A binder for the ParB/Sulfiredoxin domain-containing protein from Gammaproteobacteria faces a mixed chemical problem. The site places hydrophobic side chains and exposed backbone beside both acidic and basic groups, so a partner must cover nonpolar surface while accommodating the polar atoms around it.

Target sequence: MILEKGVADEVIVLQDFEIQINIADLIDHINNNESQYQVLECTTNQLLGLNRTDGINNEVLGKMNKERSNQPILVTAIDEYEWIIDGNHRLLKRAQLGKELTSYIPINRNQLNPYVSTFSWRL

The starting design is a helical minibinder of 68 residues: MSEADQVVYNLFDEFWRLRRRYRRGKISAEEYRRRLRRLKRRAEELLGEGPEVSPNARKQLEELANAP

Computed backbone of the complex, before any changes:
């Protein structure tokens, strides 16, 4: 499956951890190395309960077509929490459409690490 | 991905998780600074005399070497 990149920032900030993740590059790697990733499914409501890294842009949500909303979301575990690092708008669109199940890709520590950088020490 | 890149990614992962523990109060500032100094020395060694690494790995080494 080919994941489309969002129209928003190419990075996701995890403020509490003082890191950012290059989501654009991670998505490129997933698309070029699909056998290294597992697409799983669970209830949309369970995924709605996970931690999020970005706010909601209603224009993005309203313009999203149904086919785009079928692309899996990306989830990673940091400490004792699970985080949505990509696909927050896809998830919300699926909830609006009444979809019971949503596909997700768990991103493990080794898969995430090449795309992590810091952001807090500038100035 | 090369083995050299993997060494760097593991080192950087150790760093930001160490800093996370420090910011959460799980380790003292003295212990953090001591362990950070070891990580920074390793990053400097890899930047100076280490094998060639990818741009992502090199960026991580530079960030760690300059970490507060």
């Amino acid at each position: 499956m080919i994941l489309e990149k969002g129209v928003a920032d190419e990075v996701i900030v995890l403020q509490d951890f003082e890191i950012q993740i290059n989501i654009a590059d991670l998505i490129d790697h997933i698309n070029n190395n699909e056998s290294q990733y597992q697409v799983l499914e669970c209830t949309t409501n369970q995924l709605l309960g996970l931690n999020r890294t970005d706010g909601i842009n209603n224009e993005v949500l309203g313009k999203m077509n149904k086919e785009r909303s079928n692309q899996p979301i990306l989830v990673t575990a940091i400490d004792e929490y699970e985080w949505i690092i990509d696909g927050n708008h896809r998830l919300l669109k699926r909830a609006q459409l009444g979809k019971e199940l949503t596909s997700y890709i768990p991103i493990n520590r080794n898969q995430l690490n090449p795309y992590v950088s810091t952001f807090s020490w500038r100035l | 991905m090369s083995e050299a890149d993997q060494v760097v990614y593991n080192l950087f992962d150790e760093f930001w998780r160490l800093r996370r523990r420090y910011r959460r109060g799980k380790i003292s500032a003295e212990e953090y600074r001591r362990r950070l100094r070891r990580l920074k020395r390793r990053a400097e060694e890899l930047l100076g005399e280490g094998p060639e690494v990818s741009p992502n790995a090199r960026k991580q080494l530079e960030e760690l070497a300059n970490a507060p």

All structures and effects on binding described here are computed, and none has been tested by experiment. Each variant makes one replacement in the reference, the best design up to that point.

## Variant 1: position 12

The first replacement is F to D at position 12, in binder helix 1, where the ring rests on the target strand residues V116, S117 and T118. This is expected to reduce affinity greatly, and the variant cannot be placed reliably on the target. Aspartate probably fails because it removes a broad nonpolar surface and brings a charge that is costly to bury.

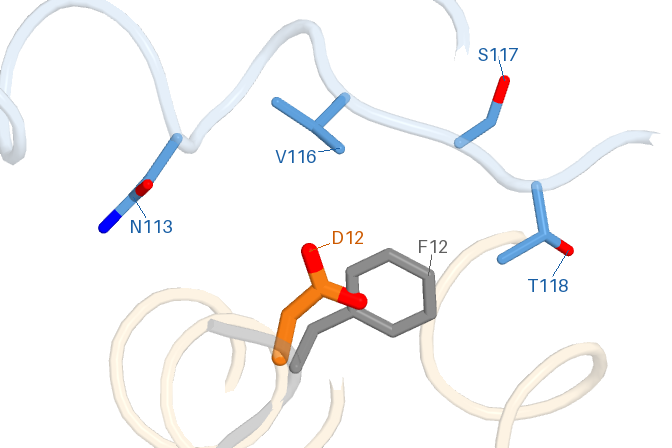
F12D laid onto the earlier design's pose near target N113 and V116 to T118, with the old side chain gray, the new one orange and target residues blue. Throughout, dashed lines are the polar contacts of just the one model drawn; the discussion ignores those that don't recur across predictions.

## Variant 2: position 68

The binder's terminal proline lies against target W121. Changing P to M at position 68 is expected to reduce affinity sharply, and no dependable binding arrangement emerges. A rigid proline may suit the indole face better than a flexible methionine, although the contacts do not explain so large an effect.

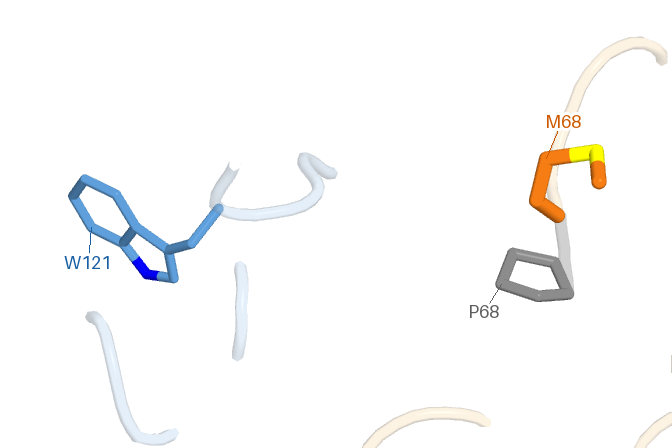
P68M beside target W121.

## Variant 3: position 20

In helix 1, R20 touches target F17, hydrogen bonds to the backbone of D16 and forms a salt bridge with D79. Replacing R with Y at position 20 is expected to enhance affinity, and this variant becomes the reference.

The tyrosine gives up both polar interactions but lies against all of these target residues. Binder R19 also gains a hydrogen bond to the target's E18 backbone and a contact with T118. A broad ring apparently serves this patch better than a charge.

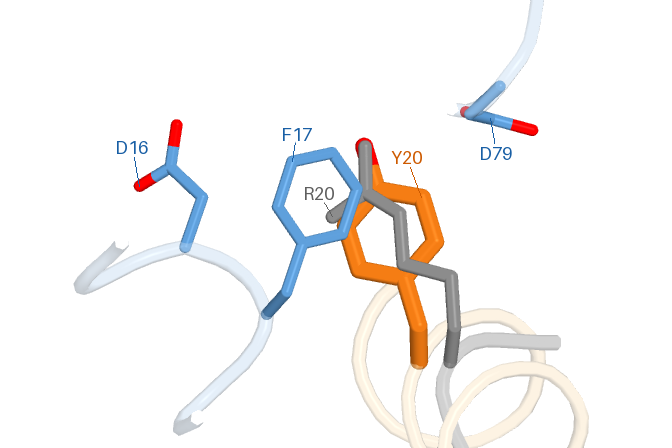
R20Y with target D16, F17 and D79.

## Variant 4: position 19

Next comes R to K at position 19. The arginine forms a salt bridge with target E18, contacts E18 and T118, and hydrogen bonds to the backbone of F17 and E18. The replacement is expected to reduce affinity. Lysine keeps only the salt bridge, suggesting that arginine's flat guanidinium group, with its several hydrogen-bond donors, offers more than charge.

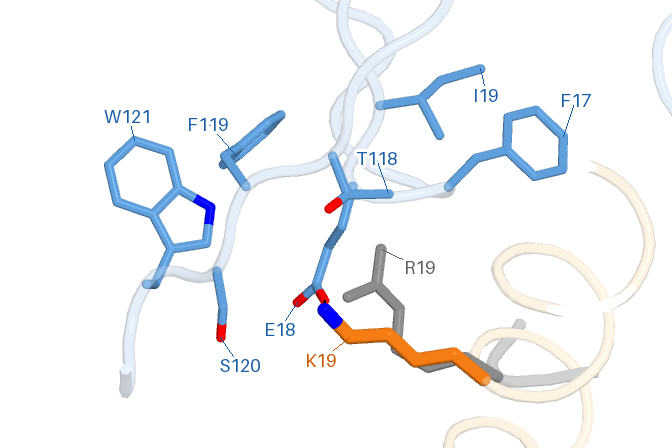
R19K among target residues including F17, E18 and T118.

## Variant 5: position 9

Y to F at position 9 removes the hydroxyl from a helix 1 ring that meets target N113 and P114. The change is expected to enhance affinity and is carried forward. Phenylalanine stays against P114, while the N113 contact drops away in this model. The hydroxyl had no evident hydrogen-bond partner on the target, so removing it may lower the cost of shedding water.

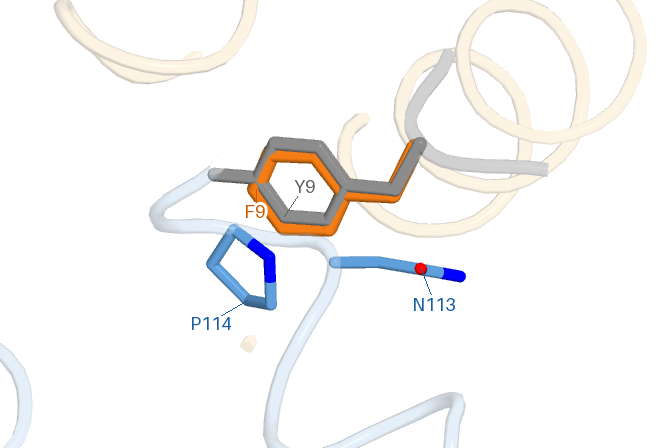
Y9F beside target N113 and P114.

## Variant 6: position 24

Binder R24, in helix 1, has no persistent contact with the target. Exchanging R for I at position 24 is expected to reduce affinity. Isoleucine finds no partner either, and binder R19 loses its packing with target E18, though binder R23 gains a hydrogen bond to the target's D16 backbone. The contacts give no clear cause, but positive charge may be useful near this acidic region.

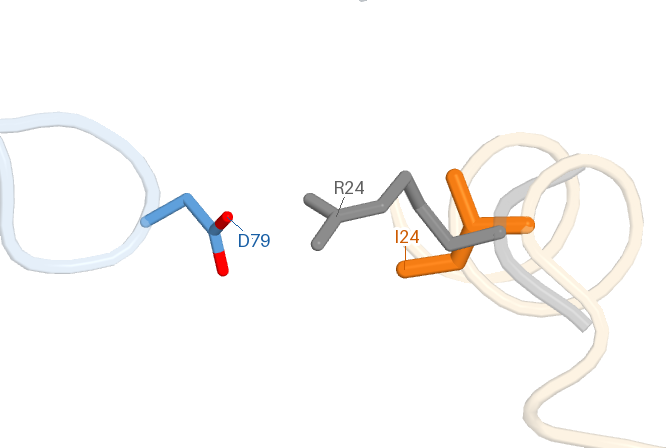
R24I near target D79.

## Variant 7: position 20

The reference's tyrosine spans target D16, F17 and D79. With Y changed to M at position 20, the expected result is reduced affinity. Methionine touches target F17 and E18 but leaves both aspartates, and a new salt bridge from binder R24 to target D79 does not compensate. Since tyrosine outperforms both arginine and methionine, its aromatic shape probably matters more than hydrophobicity alone.

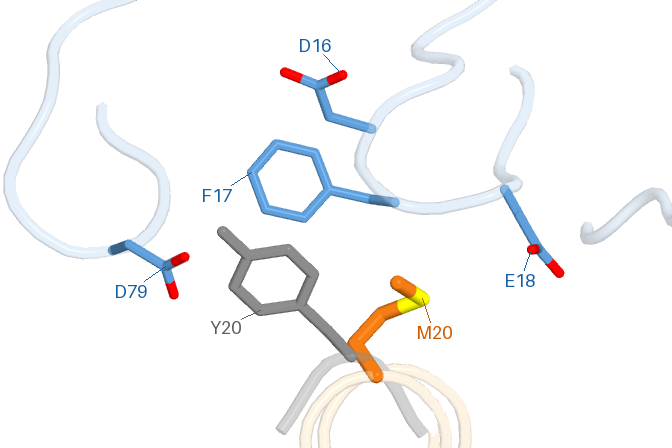
Y20M with target D16, F17, E18 and D79.

## Variant 8: position 12

F to R at position 12 puts a long, basic side chain in place of the ring lying along target V116 to T118. Affinity is expected to fall steeply, and modeling yields no trustworthy complex. With both an acid and a base faring badly, the likely requirement is an uncharged, nonpolar surface against this strand.

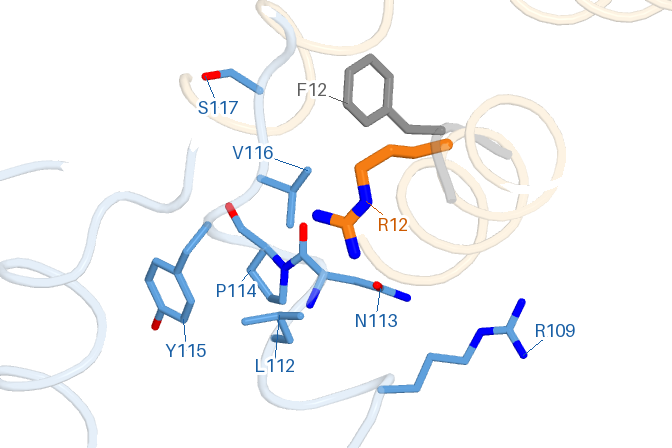
F12R laid onto the earlier design's pose, near target residues including R109, N113, V116 and S117.

## Variant 9: position 13

Binder D13, in helix 1, touches target R109 and N113 and forms a salt bridge with R109. Substituting D with Y at position 13 is expected to reduce affinity by a large margin.

Tyrosine reaches the same residues but cannot pair with the charge. Binder R17 shifts from target R109 to a salt bridge with D79, while binder Y20 loses its D79 contact. The aspartate probably provides charge complementarity that a ring cannot replace.

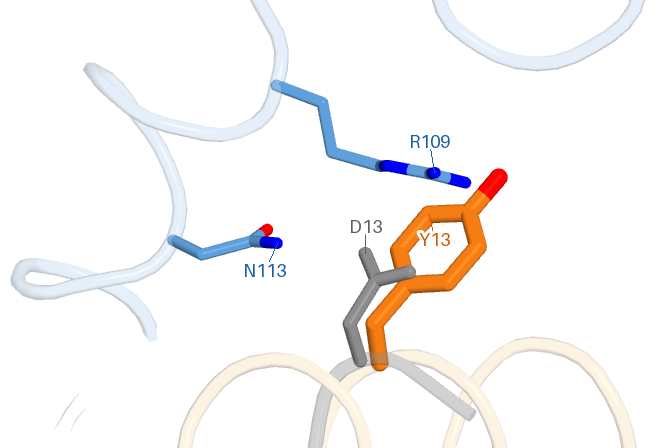
D13Y with target R109 and N113.

## Variant 10: position 63

In helix 3, E63 contacts target S117 and hydrogen bonds to both the side chain and backbone of T118. The replacement of E by Q at position 63 is expected to enhance affinity, making this variant the new reference.

Glutamine keeps the bond to the T118 backbone, lies against target T118 and L123, and bonds through its own backbone to W121. Binder F15 and A67 also come against W121, although binder R19 and N56 lose hydrogen bonds to the target backbone. A neutral amide is plausibly easier to bury here than a carboxylate, letting the end of the target chain settle against the binder.

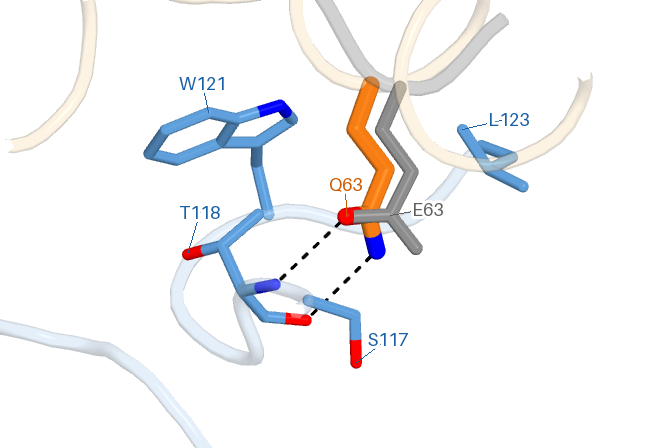
E63Q with target S117, T118, W121 and L123.

## Variant 11: position 62

E to A at position 62 shortens a helix 3 residue that only grazes target L123. Affinity is expected to stay about the same, so the reference is retained. Alanine is equally peripheral, which suggests that the glutamate contributes little to the interface.

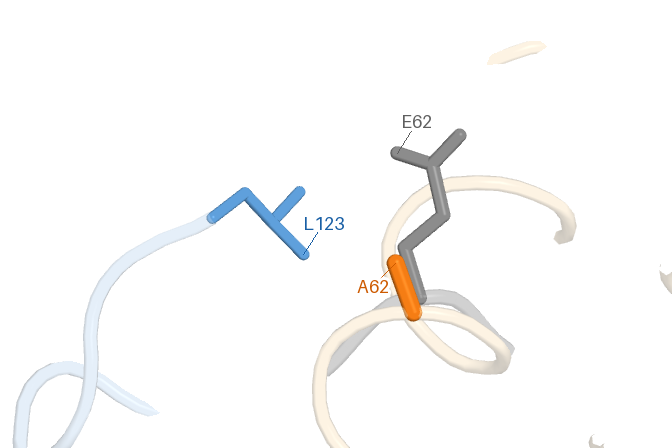
E62A near target L123.

## Variant 12: position 19

Binder R19 now touches target W121 as well as E18, its salt-bridge partner. Changing R to P at position 19 is expected to reduce affinity. Proline makes no lasting target contact, and binder Q63 loses its backbone bond to W121. Losing the arginine's reach and charge is a likely cause, and proline may also strain helix 1.

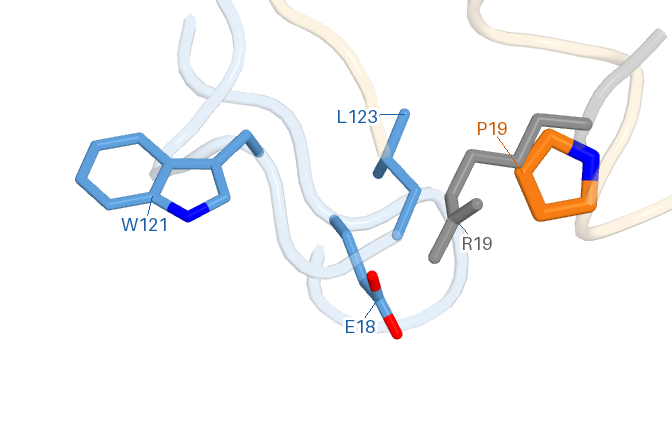
R19P with target E18, W121 and L123.

## Variant 13: position 16

The indole of W16, in helix 1, sits against a hydrophobic cluster formed by target F17, I19 and I78. W to R at position 16 is expected to reduce affinity severely. Of that cluster, arginine retains only I19. It gains a salt bridge to target D79 but also approaches the like-charged R109. The new ion pair seems a poor exchange for the lost nonpolar packing.

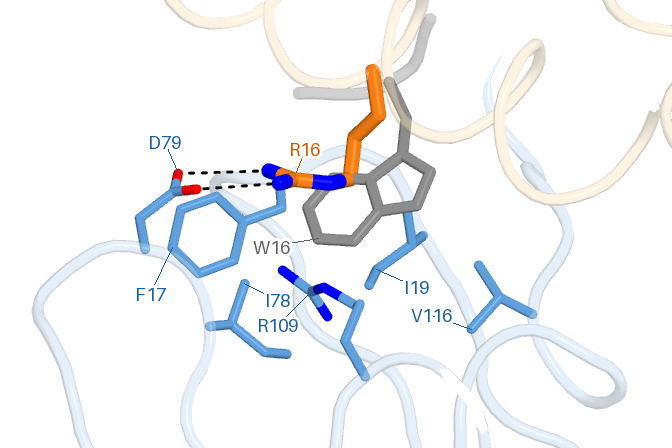
W16R among target F17, I19, I78, D79, R109 and V116.

## Variant 14: position 66

N to L at position 66 alters a helix 3 residue on the fringe of target W121 and L123. The expected affinity is essentially unchanged, and the reference stands. Leucine does settle against L123, but a contact at the rim may bury too little surface to matter.

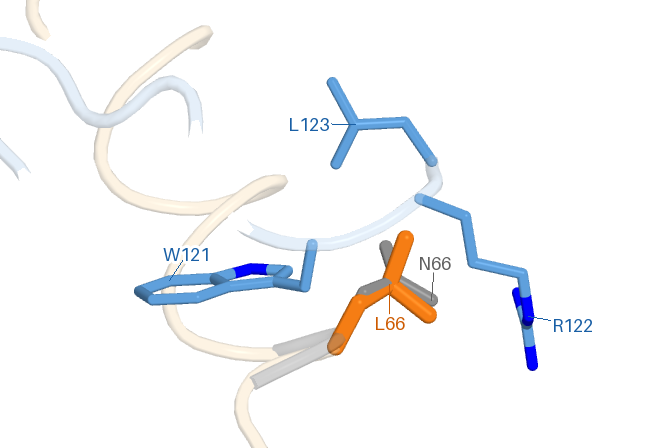
N66L beside target W121, R122 and L123.

## Variant 15: position 19

Replacing R with T at position 19 puts a short, polar residue where arginine reaches target E18 and W121. This is expected to reduce affinity. Threonine has no consistent target contact, and binder F15, Q63 and A67 all lose their interactions with W121. Taken with lysine and proline, the result suggests that arginine's length, charge and shape act together.

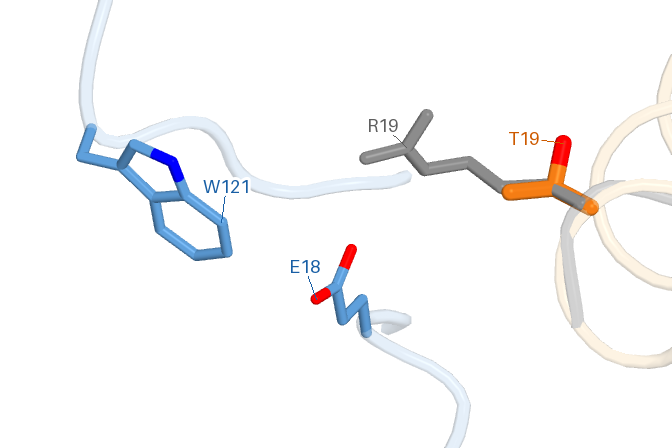
R19T with target E18 and W121.

## Variant 16: position 56

In the reference, N56 of helix 3 makes only glancing contact with target D25 and P114. N to L at position 56 is expected to reduce affinity markedly. Leucine rests on P114, while binder D13 loses its packing against target R109. A purely nonpolar group may be unwelcome near D25, but the contacts do not account for the size of the effect.

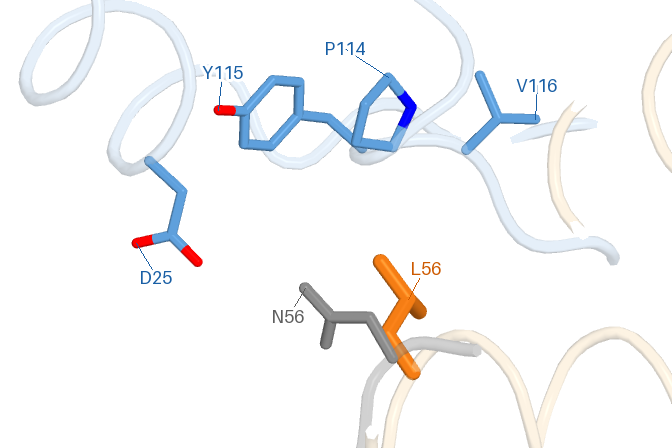
N56L among target D25, P114, Y115 and V116.

## Variant 17: position 56

The same asparagine, at the edge of target D25 and P114, is changed from N to Y at position 56. Affinity is expected to remain much as it was, and the replacement is not adopted. Tyrosine hydrogen bonds to target D25 and lies against D25 and Y115, while binder Q63 loses its backbone bond to W121. Bulk is thus tolerated, and what asparagine and tyrosine offer over leucine may be a polar group.

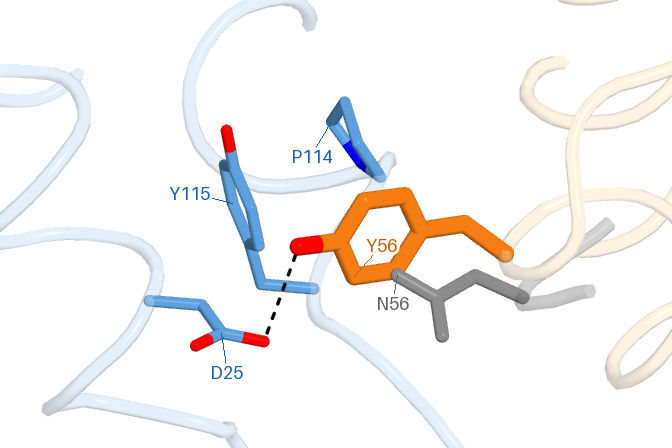
N56Y with target D25, P114 and Y115.

## The resulting design

The best design overall is variant 10, which combines R to Y at position 20, Y to F at position 9 and E to Q at position 63. It is expected to enhance affinity greatly over the starting design, and its interface is modeled with confidence.

Final sequence: MSEADQVVFNLFDEFWRLRYRYRRGKISAEEYRRRLRRLKRRAEELLGEGPEVSPNARKQLEQLANAP

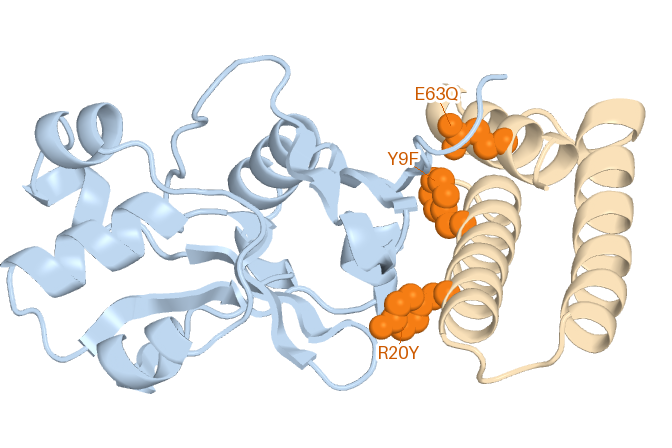
The final complex, with the target pale blue, the binder pale orange and the side chains that differ from the start as orange spheres.

## What the target asks of a binder

The predictions favor a row of aromatic residues along binder helix 1: F9 against target P114, F12 along V116 to T118, W16 on F17, I19 and I78, and Y20 across D16, F17 and D79. Beside this row they favor specific charges, with binder D13 paired to target R109 and binder R19 to target E18. Arginine is also preferred to isoleucine at binder position 24, which pairs with target D79 in the final model.

From helix 3, neutral Q63 bonds to the target backbone, as does Q60, which was not varied. Binder P68 joins F15, R19 and A67 around target W121. Binder positions 62 and 66 tolerate the replacements tried, and position 56 accepts asparagine or tyrosine.

The predictions argue against charge at binder positions 12 and 16, loss of the acid at 13 or the arginine at 19, methionine at 20 or 68, and leucine at 56. At this site, an added contact or salt bridge is not by itself a sign of higher predicted affinity.